The target is a hydrophobin from Trichoderma: MKMNMKVLILTGILTARAVAYDPCPTENQGVALCCRLVSGEVGVDCGFVVGEIANITLFEEACQEDNAVPRCCQDLVLGFGINCTDPVGLDN

The starting binder is a 120-residue nanobody: QVQLQESGGGLVQPGGSLRLSCAASGSLSSNSLMGWYRQAPGKQREQVATILSDGDAFYADSVKGRFTISRDNAKNTVYLQMNSLKPEDTAVYYCNAILPYEGGYTDESWGQGTQVTVSS

Folding the sequences together gives this model.
Amino acid sequence: MKMNMKVLILTGILTARAVAYDPCPTENQGVALCCRLVSGEVGVDCGFVVGEIANITLFEEACQEDNAVPRCCQDLVLGFGINCTDPVGLDN
Amino acid sequence: QVQLQESGGGLVQPGGSLRLSCAASGSLSSNSLMGWYRQAPGKQREQVATILSDGDAFYADSVKGRFTISRDNAKNTVYLQMNSLKPEDTAVYYCNAILPYEGGYTDESWGQGTQVTVSS
């Protein structure tokens, strides 16, 4: 027996998609980095994240391989993360 | 636009000391980072020490305990006190500034370098 799909599909229930994780949504702080030290808004000994980061746990795990923490920064200059904030999903 | 001028390099015996200075002309942005890098012949330029605007300092492992970075904000000057110098500290030492500005603009400036030679 085929269900009448026009009602359920047209209401968007079947077309709803999980919102993709955006770790760094804040304007001008969109660069995802792993930093070994943090001092205020500056990350120290930072690098770009290697691999996919589909959630905060994966982001943290990717950085932990280098003994680092995830940050969201404006820029990476000479190994420093500039104007950084916490990624989405971290506990304060 | 910031211009950087290093001074204080020279020839010194192993175990000796030198103090490098880097004077900045022009306006420094808030949250500016200043530091010292060095390059020996045939090697890549490497970070030596960096000081944040709040005075927090970070050092390469090879110089920890021997070198001290400091800044005098009234003179727009950064210093590198180098103690217990070794032949492997021989290099051209460059001053650097990283200047973040509002609106997401980040500027980077370098001095011309000063030679430090540690030899018997």
């Amino acid at each position: 027996m085929k269900m009448n799909m026009k009602v359920l599909i047209l209401t968007g229930i079947l077309t709803a998609r999980a919102v993709a994780y955006d770790p760094c949504p804040t304007e001008n702080q969109g660069v995802a980095l792993c930093c070994r030290l943090v001092s205020g808004e500056v990350g120290v000994d930072c690098g770009f994240v290697v691999g996919e980061i589909a959630n905060i746990t994966l982001f943290e795990e990717a950085c932990q391989e280098d003994n680092a923490v995830p940050r969201c920064c404006q820029d990476l200059v000479l190994g420093f993360g500039i104007n950084c904030t916490d990624p989405v999903g971290l506990d304060n | 636009q910031v211009q950087l001028q290093e001074s204080g390099g020279g020839l010194v015996q192993p175990g000796g000391s030198l103090r490098l200075s880097c004077a900045a002309s022009g306006s420094l942005s808030s949250n500016s980072l200043m530091g010292w890098y060095r390059q020996a012949p045939g090697k890549q330029r490497e970070q030596v020490a960096t000081i944040l605007s709040d005075g927090d300092a970070f050092y390469a492992d090879s110089v920890k305990g021997r070198f001290t970075i400091s800044r005098d904000n009234a003179k727009n000057t950064v210093y590198l006190q180098m103690n217990s110098l070794k032949p492997e500290d021989t290099a051209v030492y460059y001053c650097n500034a990283i200047l973040p500005y509002e609106g997401g603009y980040t500027d980077e400036s370098w001095g011309q370098g000063t030679q430090v030679t540690v030899s018997s």

The site lies mostly on strands of the target. Its hydrophobic residues are Leu37, Val42, Val44, Val77, Leu78, Phe80 and Ile82, and its polar ones are Asn28, Ser39, Glu41, Gln74, Asp75 and Asn83. Numbering runs sequentially along each chain and follows no antibody scheme.

Every structure and binding outcome here is a computer prediction, not a measurement. Each mutant is made from, and compared with, the best design so far, called the working design.

## Mutant 1: positions 107 and 108

With D107E and E108D in CDR3, the nanobody is expected to be a much weaker binder. Its Asp107 has no steady contact, while Glu108 rests against target Leu78. The mutant cannot be placed reliably on the target. The shorter Asp108 may hold its charge too near that leucine, but the two edits cannot be judged separately.

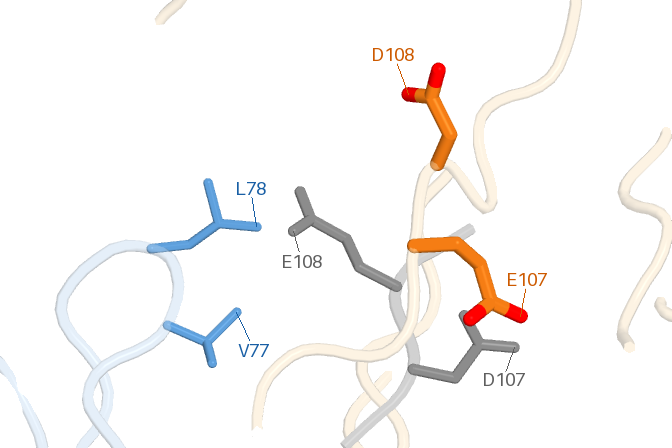
D107E and E108D are overlaid on the earlier pose near target Val77 and Leu78, with old side chains gray, new ones orange and target residues blue. In every panel, a dashed line is a polar contact in that particular model; the text follows the consensus of the predictions, so the two can differ.

## Mutant 2: position 58

F58S, in CDR2, is expected to give a far weaker binder. The binder's Phe58 covers target Leu37 and Val44, and with serine no convincing complex forms. A small polar side chain probably cannot replace the ring on this hydrophobic patch.

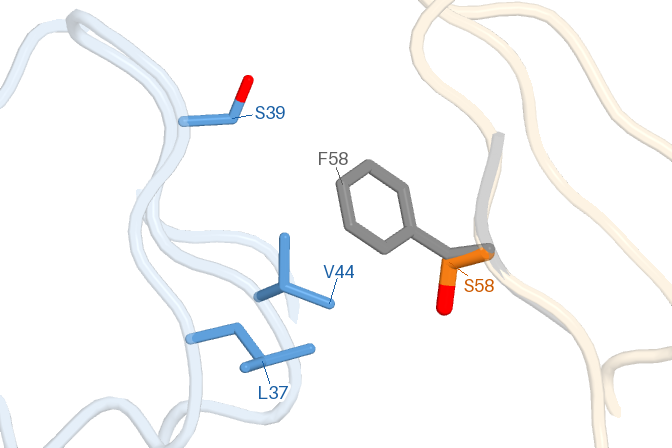
F58S is overlaid on the earlier pose beside target Leu37, Ser39 and Val44.

## Mutant 3: positions 30 and 106

A much weaker binder is also expected from S30G with T106I. Ser30 in CDR1 makes no lasting contact, whereas Thr106 in CDR3 hydrogen-bonds to target Gln74. Isoleucine lacks threonine's hydroxyl, which could explain the mutant's uncertain placement, although glycine might also loosen CDR1.

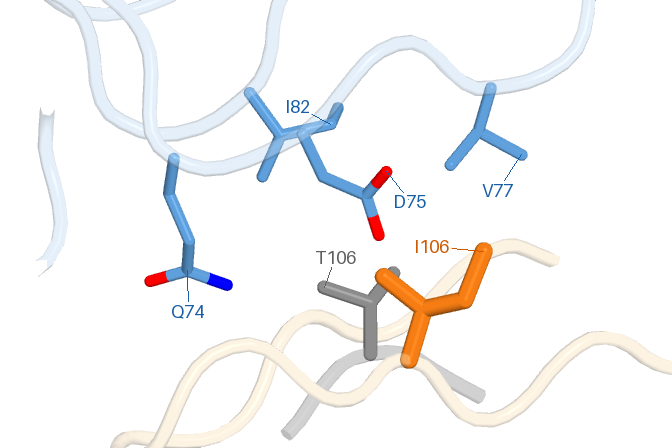
T106I is superposed on the earlier pose among target Gln74, Asp75, Val77 and Ile82.

## Mutant 4: positions 28 and 100

The mutant carrying L28F and P100Y is expected to be a stronger binder. Position 28 in CDR1 has no steady contact before or after. In CDR3, Pro100 touches only target Ile82, while Tyr100 also lies against Glu41 and Asn83 and hydrogen-bonds to Glu41. Elsewhere, binder Phe58 reaches target Ser39, and the backbone of binder Tyr105 bonds to target Gln74.

The contacts suggest that tyrosine matters more, though this pair cannot prove it. Both edits enter the working design.

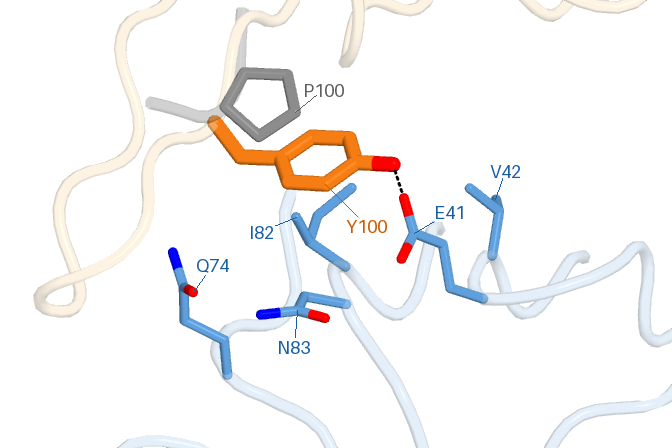
P100Y is shown with target Glu41, Val42, Gln74, Ile82 and Asn83.

## Mutant 5: positions 50 and 101

Together, T50A and Y101R are expected to make a far weaker binder. Thr50 in CDR2 sits against target Phe80, and Tyr101 in CDR3 bonds through its backbone to target Gln74. The mutant has no dependable pose. Alanine may leave a gap beside Phe80, but arginine could share the blame.

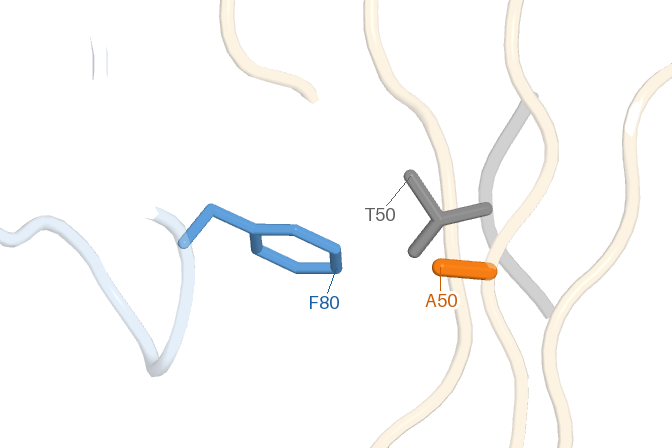
T50A is shown next to target Phe80.

## Mutant 6: position 105

Y105R leaves expected binding about the same and is not kept. Both residues hydrogen-bond to target Gln74 through the CDR3 backbone, which is probably why such different side chains are tolerated.

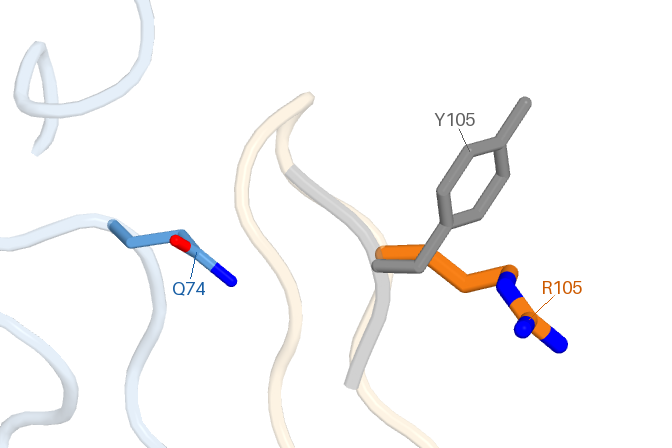
Y105R appears beside target Gln74.

## Mutant 7: position 96

With N96W, at the base of CDR3, the nanobody is expected to be a comparable binder. Asn96 only grazes target Leu78, while tryptophan settles against Leu78 and Phe80. Binder Glu108 gains contact with target Val77, but framework Tyr37 loses its hold on Leu78. The gains and the loss may cancel, and the edit is dropped.

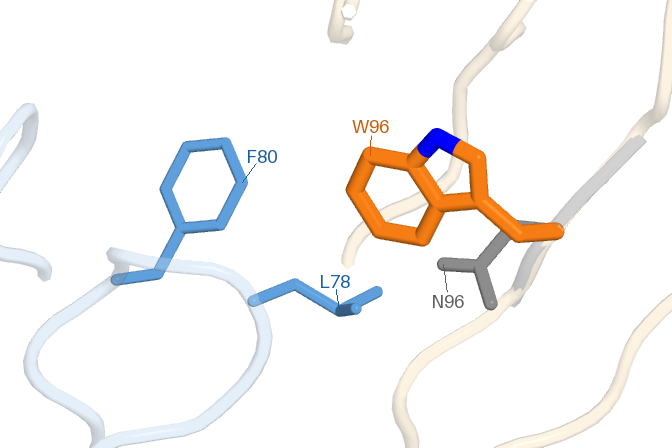
N96W is drawn with target Leu78 and Phe80.

## Mutant 8: position 101

Y101G makes little difference to expected binding and is set aside. The binder's backbone bond to target Gln74 fades to a slight touch. Apparently neither that bond nor the tyrosine ring is essential.

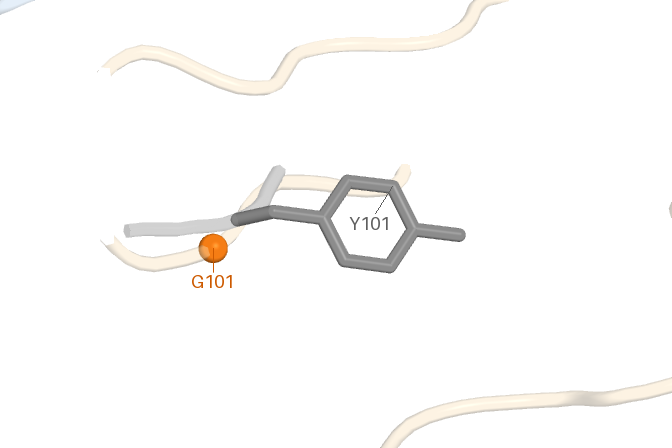
Y101G is shown with no target residue near enough to draw.

## Mutant 9: positions 34 and 100

Combining M34I with Y100P is expected to produce a much weaker binder. Met34 in CDR1 has no regular target contact, but proline removes the ring and hydroxyl that binder Tyr100 offers target Glu41, Ile82 and Asn83. No trustworthy pose remains. Losing tyrosine is a plausible cause, yet the starting design docks with proline here, so M34I may contribute.

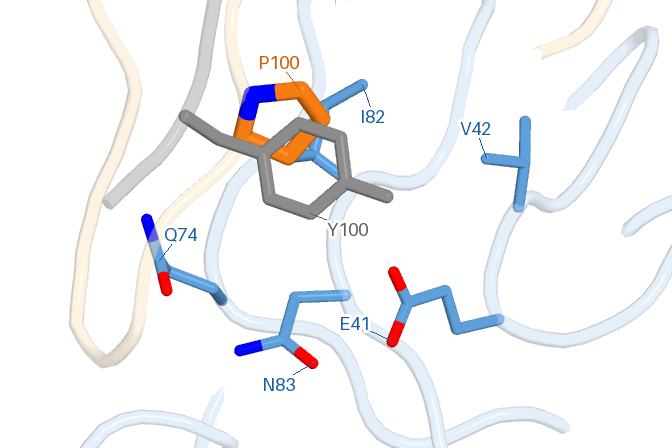
Y100P is overlaid on the earlier pose near target Glu41, Ile82 and Asn83.

## Mutant 10: position 100

Y100H alone is expected to yield a far weaker binder, and its position on the target becomes uncertain. Histidine is aromatic but shorter and more polar than tyrosine. It probably cannot both reach target Glu41 and cover Ile82.

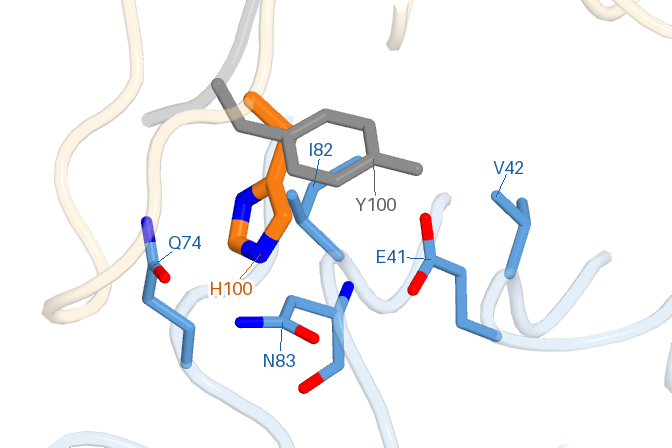
Y100H is superposed on the earlier pose by target Glu41, Ile82 and Asn83.

## Mutant 11: positions 100 and 105

For Y100R with Y105R, the expectation is again a much weaker binder. With no reliable complex, neither binder Tyr100's contacts nor the backbone bond from position 105 to target Gln74 can be followed. Since Y105R alone is neutral, suspicion falls on Y100R.

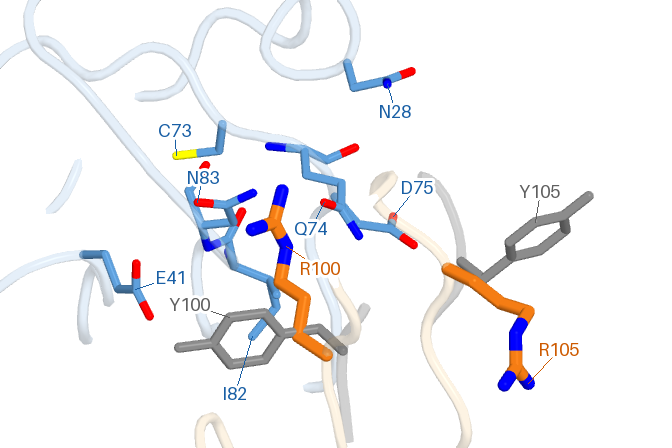
Y100R and Y105R are overlaid on the earlier pose near target Glu41, Gln74, Ile82 and Asn83.

## Mutant 12: position 101

The Y101F mutant is expected to bind about as well as the working design, which stays unchanged. The binder's backbone bond to target Gln74 survives, and the missing hydroxyl seems dispensable.

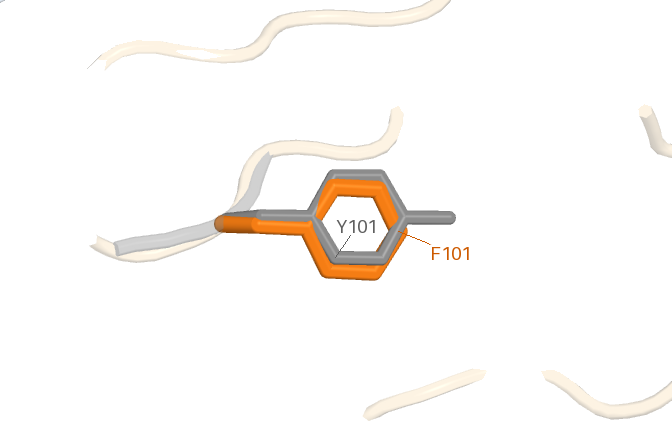
Y101F appears without target residues, as none lies close enough.

## Mutant 13: position 100

By itself, Y100R is expected to make a far weaker binder. Arginine could in principle pair with target Glu41, yet the mutant finds no convincing pose. The likely lesson is that a flexible, charged chain cannot stand in for a flat ring against target Ile82 and Asn83.

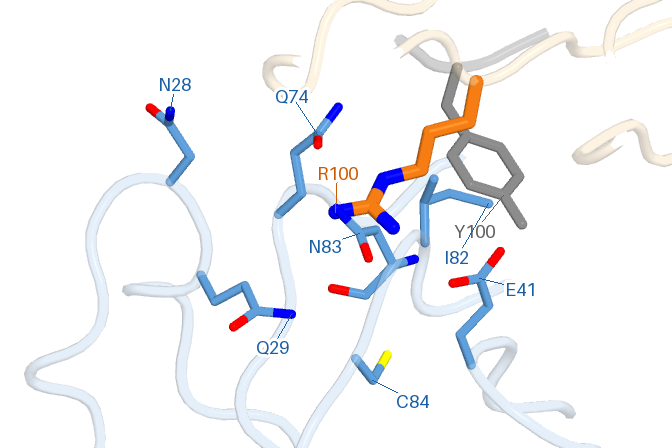
Y100R is laid over the earlier pose among target Asn28, Glu41, Gln74, Ile82 and Asn83.

## Mutant 14: position 108

A stronger binder is expected from E108V, which joins the working design. Binder Glu108 leans on target Leu78, whereas valine only brushes Val77 and Leu78, so tighter packing does not explain the gain. Removing a negative charge from beside hydrophobic residues may, and this also fits the poor showing of the pair containing E108D.

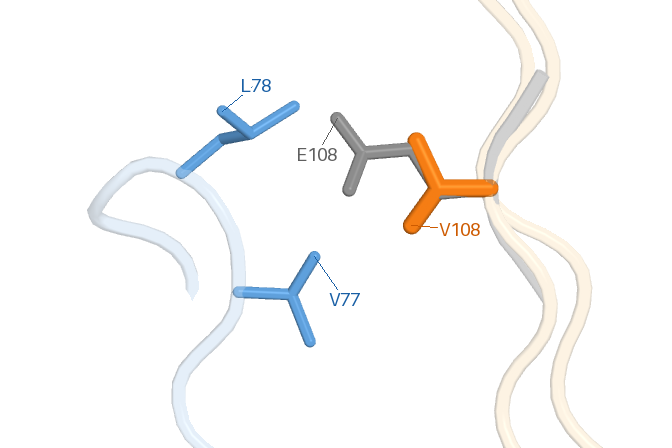
E108V is shown alongside target Val77 and Leu78.

## Mutant 15: position 58

F58T is expected to leave the nanobody a much weaker binder. Its Phe58 spans target Leu37, Ser39 and Val44, but threonine holds no steady contact, and binder Leu33 also loses target Ile82. Like serine, threonine seems too small for this patch.

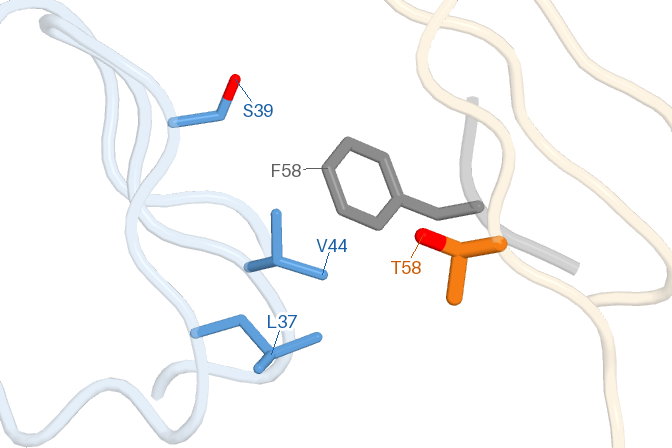
F58T is drawn with target Leu37, Ser39 and Val44.

## Mutant 16: position 101

With Y101N, the nanobody is expected to be a stronger binder, and the edit is kept. In the working design, Tyr101 now only skims target Gln74, and asparagine lightly touches both Gln74 and Asn83. Elsewhere, the backbone of binder Glu102 bonds to target Asn28, and binder Thr106 gains contact with target Ile82 as binder Leu33 loses it.

Since glycine and phenylalanine make little difference here, asparagine may favor a particular CDR3 shape rather than simply remove bulk.

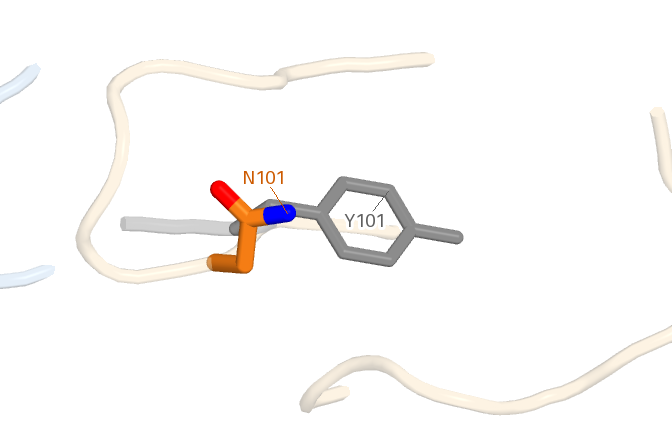
Y101N is shown with no target residue within drawing range.

## The final design

The best design overall carries L28F, P100Y, Y101N and E108V. It is expected to be a much stronger binder than the starting nanobody, and its interface is predicted with confidence.

Its sequence is: QVQLQESGGGLVQPGGSLRLSCAASGSFSSNSLMGWYRQAPGKQREQVATILSDGDAFYADSVKGRFTISRDNAKNTVYLQMNSLKPEDTAVYYCNAILYNEGGYTDVSWGQGTQVTVSS

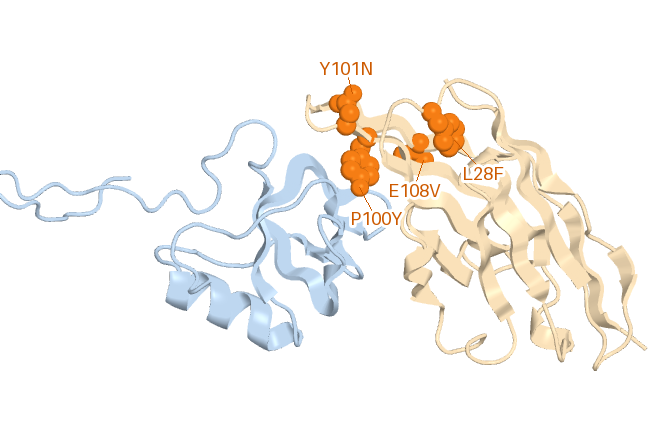
The final complex shows the target in pale blue and the binder in pale orange, with side chains that differ from the start as orange spheres.

## What this target wants

The predictions favor a binder that covers the hydrophobic site. Binder Leu33, Thr50 and Leu52 cover the patch formed by target Val42 and Phe80, while binder Tyr37, Ile98 and Trp110 gather around target Leu78. Hydrogen bonds join binder Asp56 to target Ser39, binder Thr106 and the Tyr105 backbone to target Gln74, and the binder's Glu102 backbone to target Asn28.

The clearest preferences are for two aromatic binder residues: phenylalanine at 58, over target Leu37 and Val44, and tyrosine at 100, which combines packing with a bond to target Glu41. Uncharged valine is favored at 108 and asparagine at 101, while 105 accepts tyrosine or arginine and extra bulk at 96 brings no net gain.

The predictions argue against small polar residues at 58 and against histidine or arginine at 100. Restoring Pro100 or replacing Thr50 or Thr106 also looks risky, although that evidence comes only from paired edits.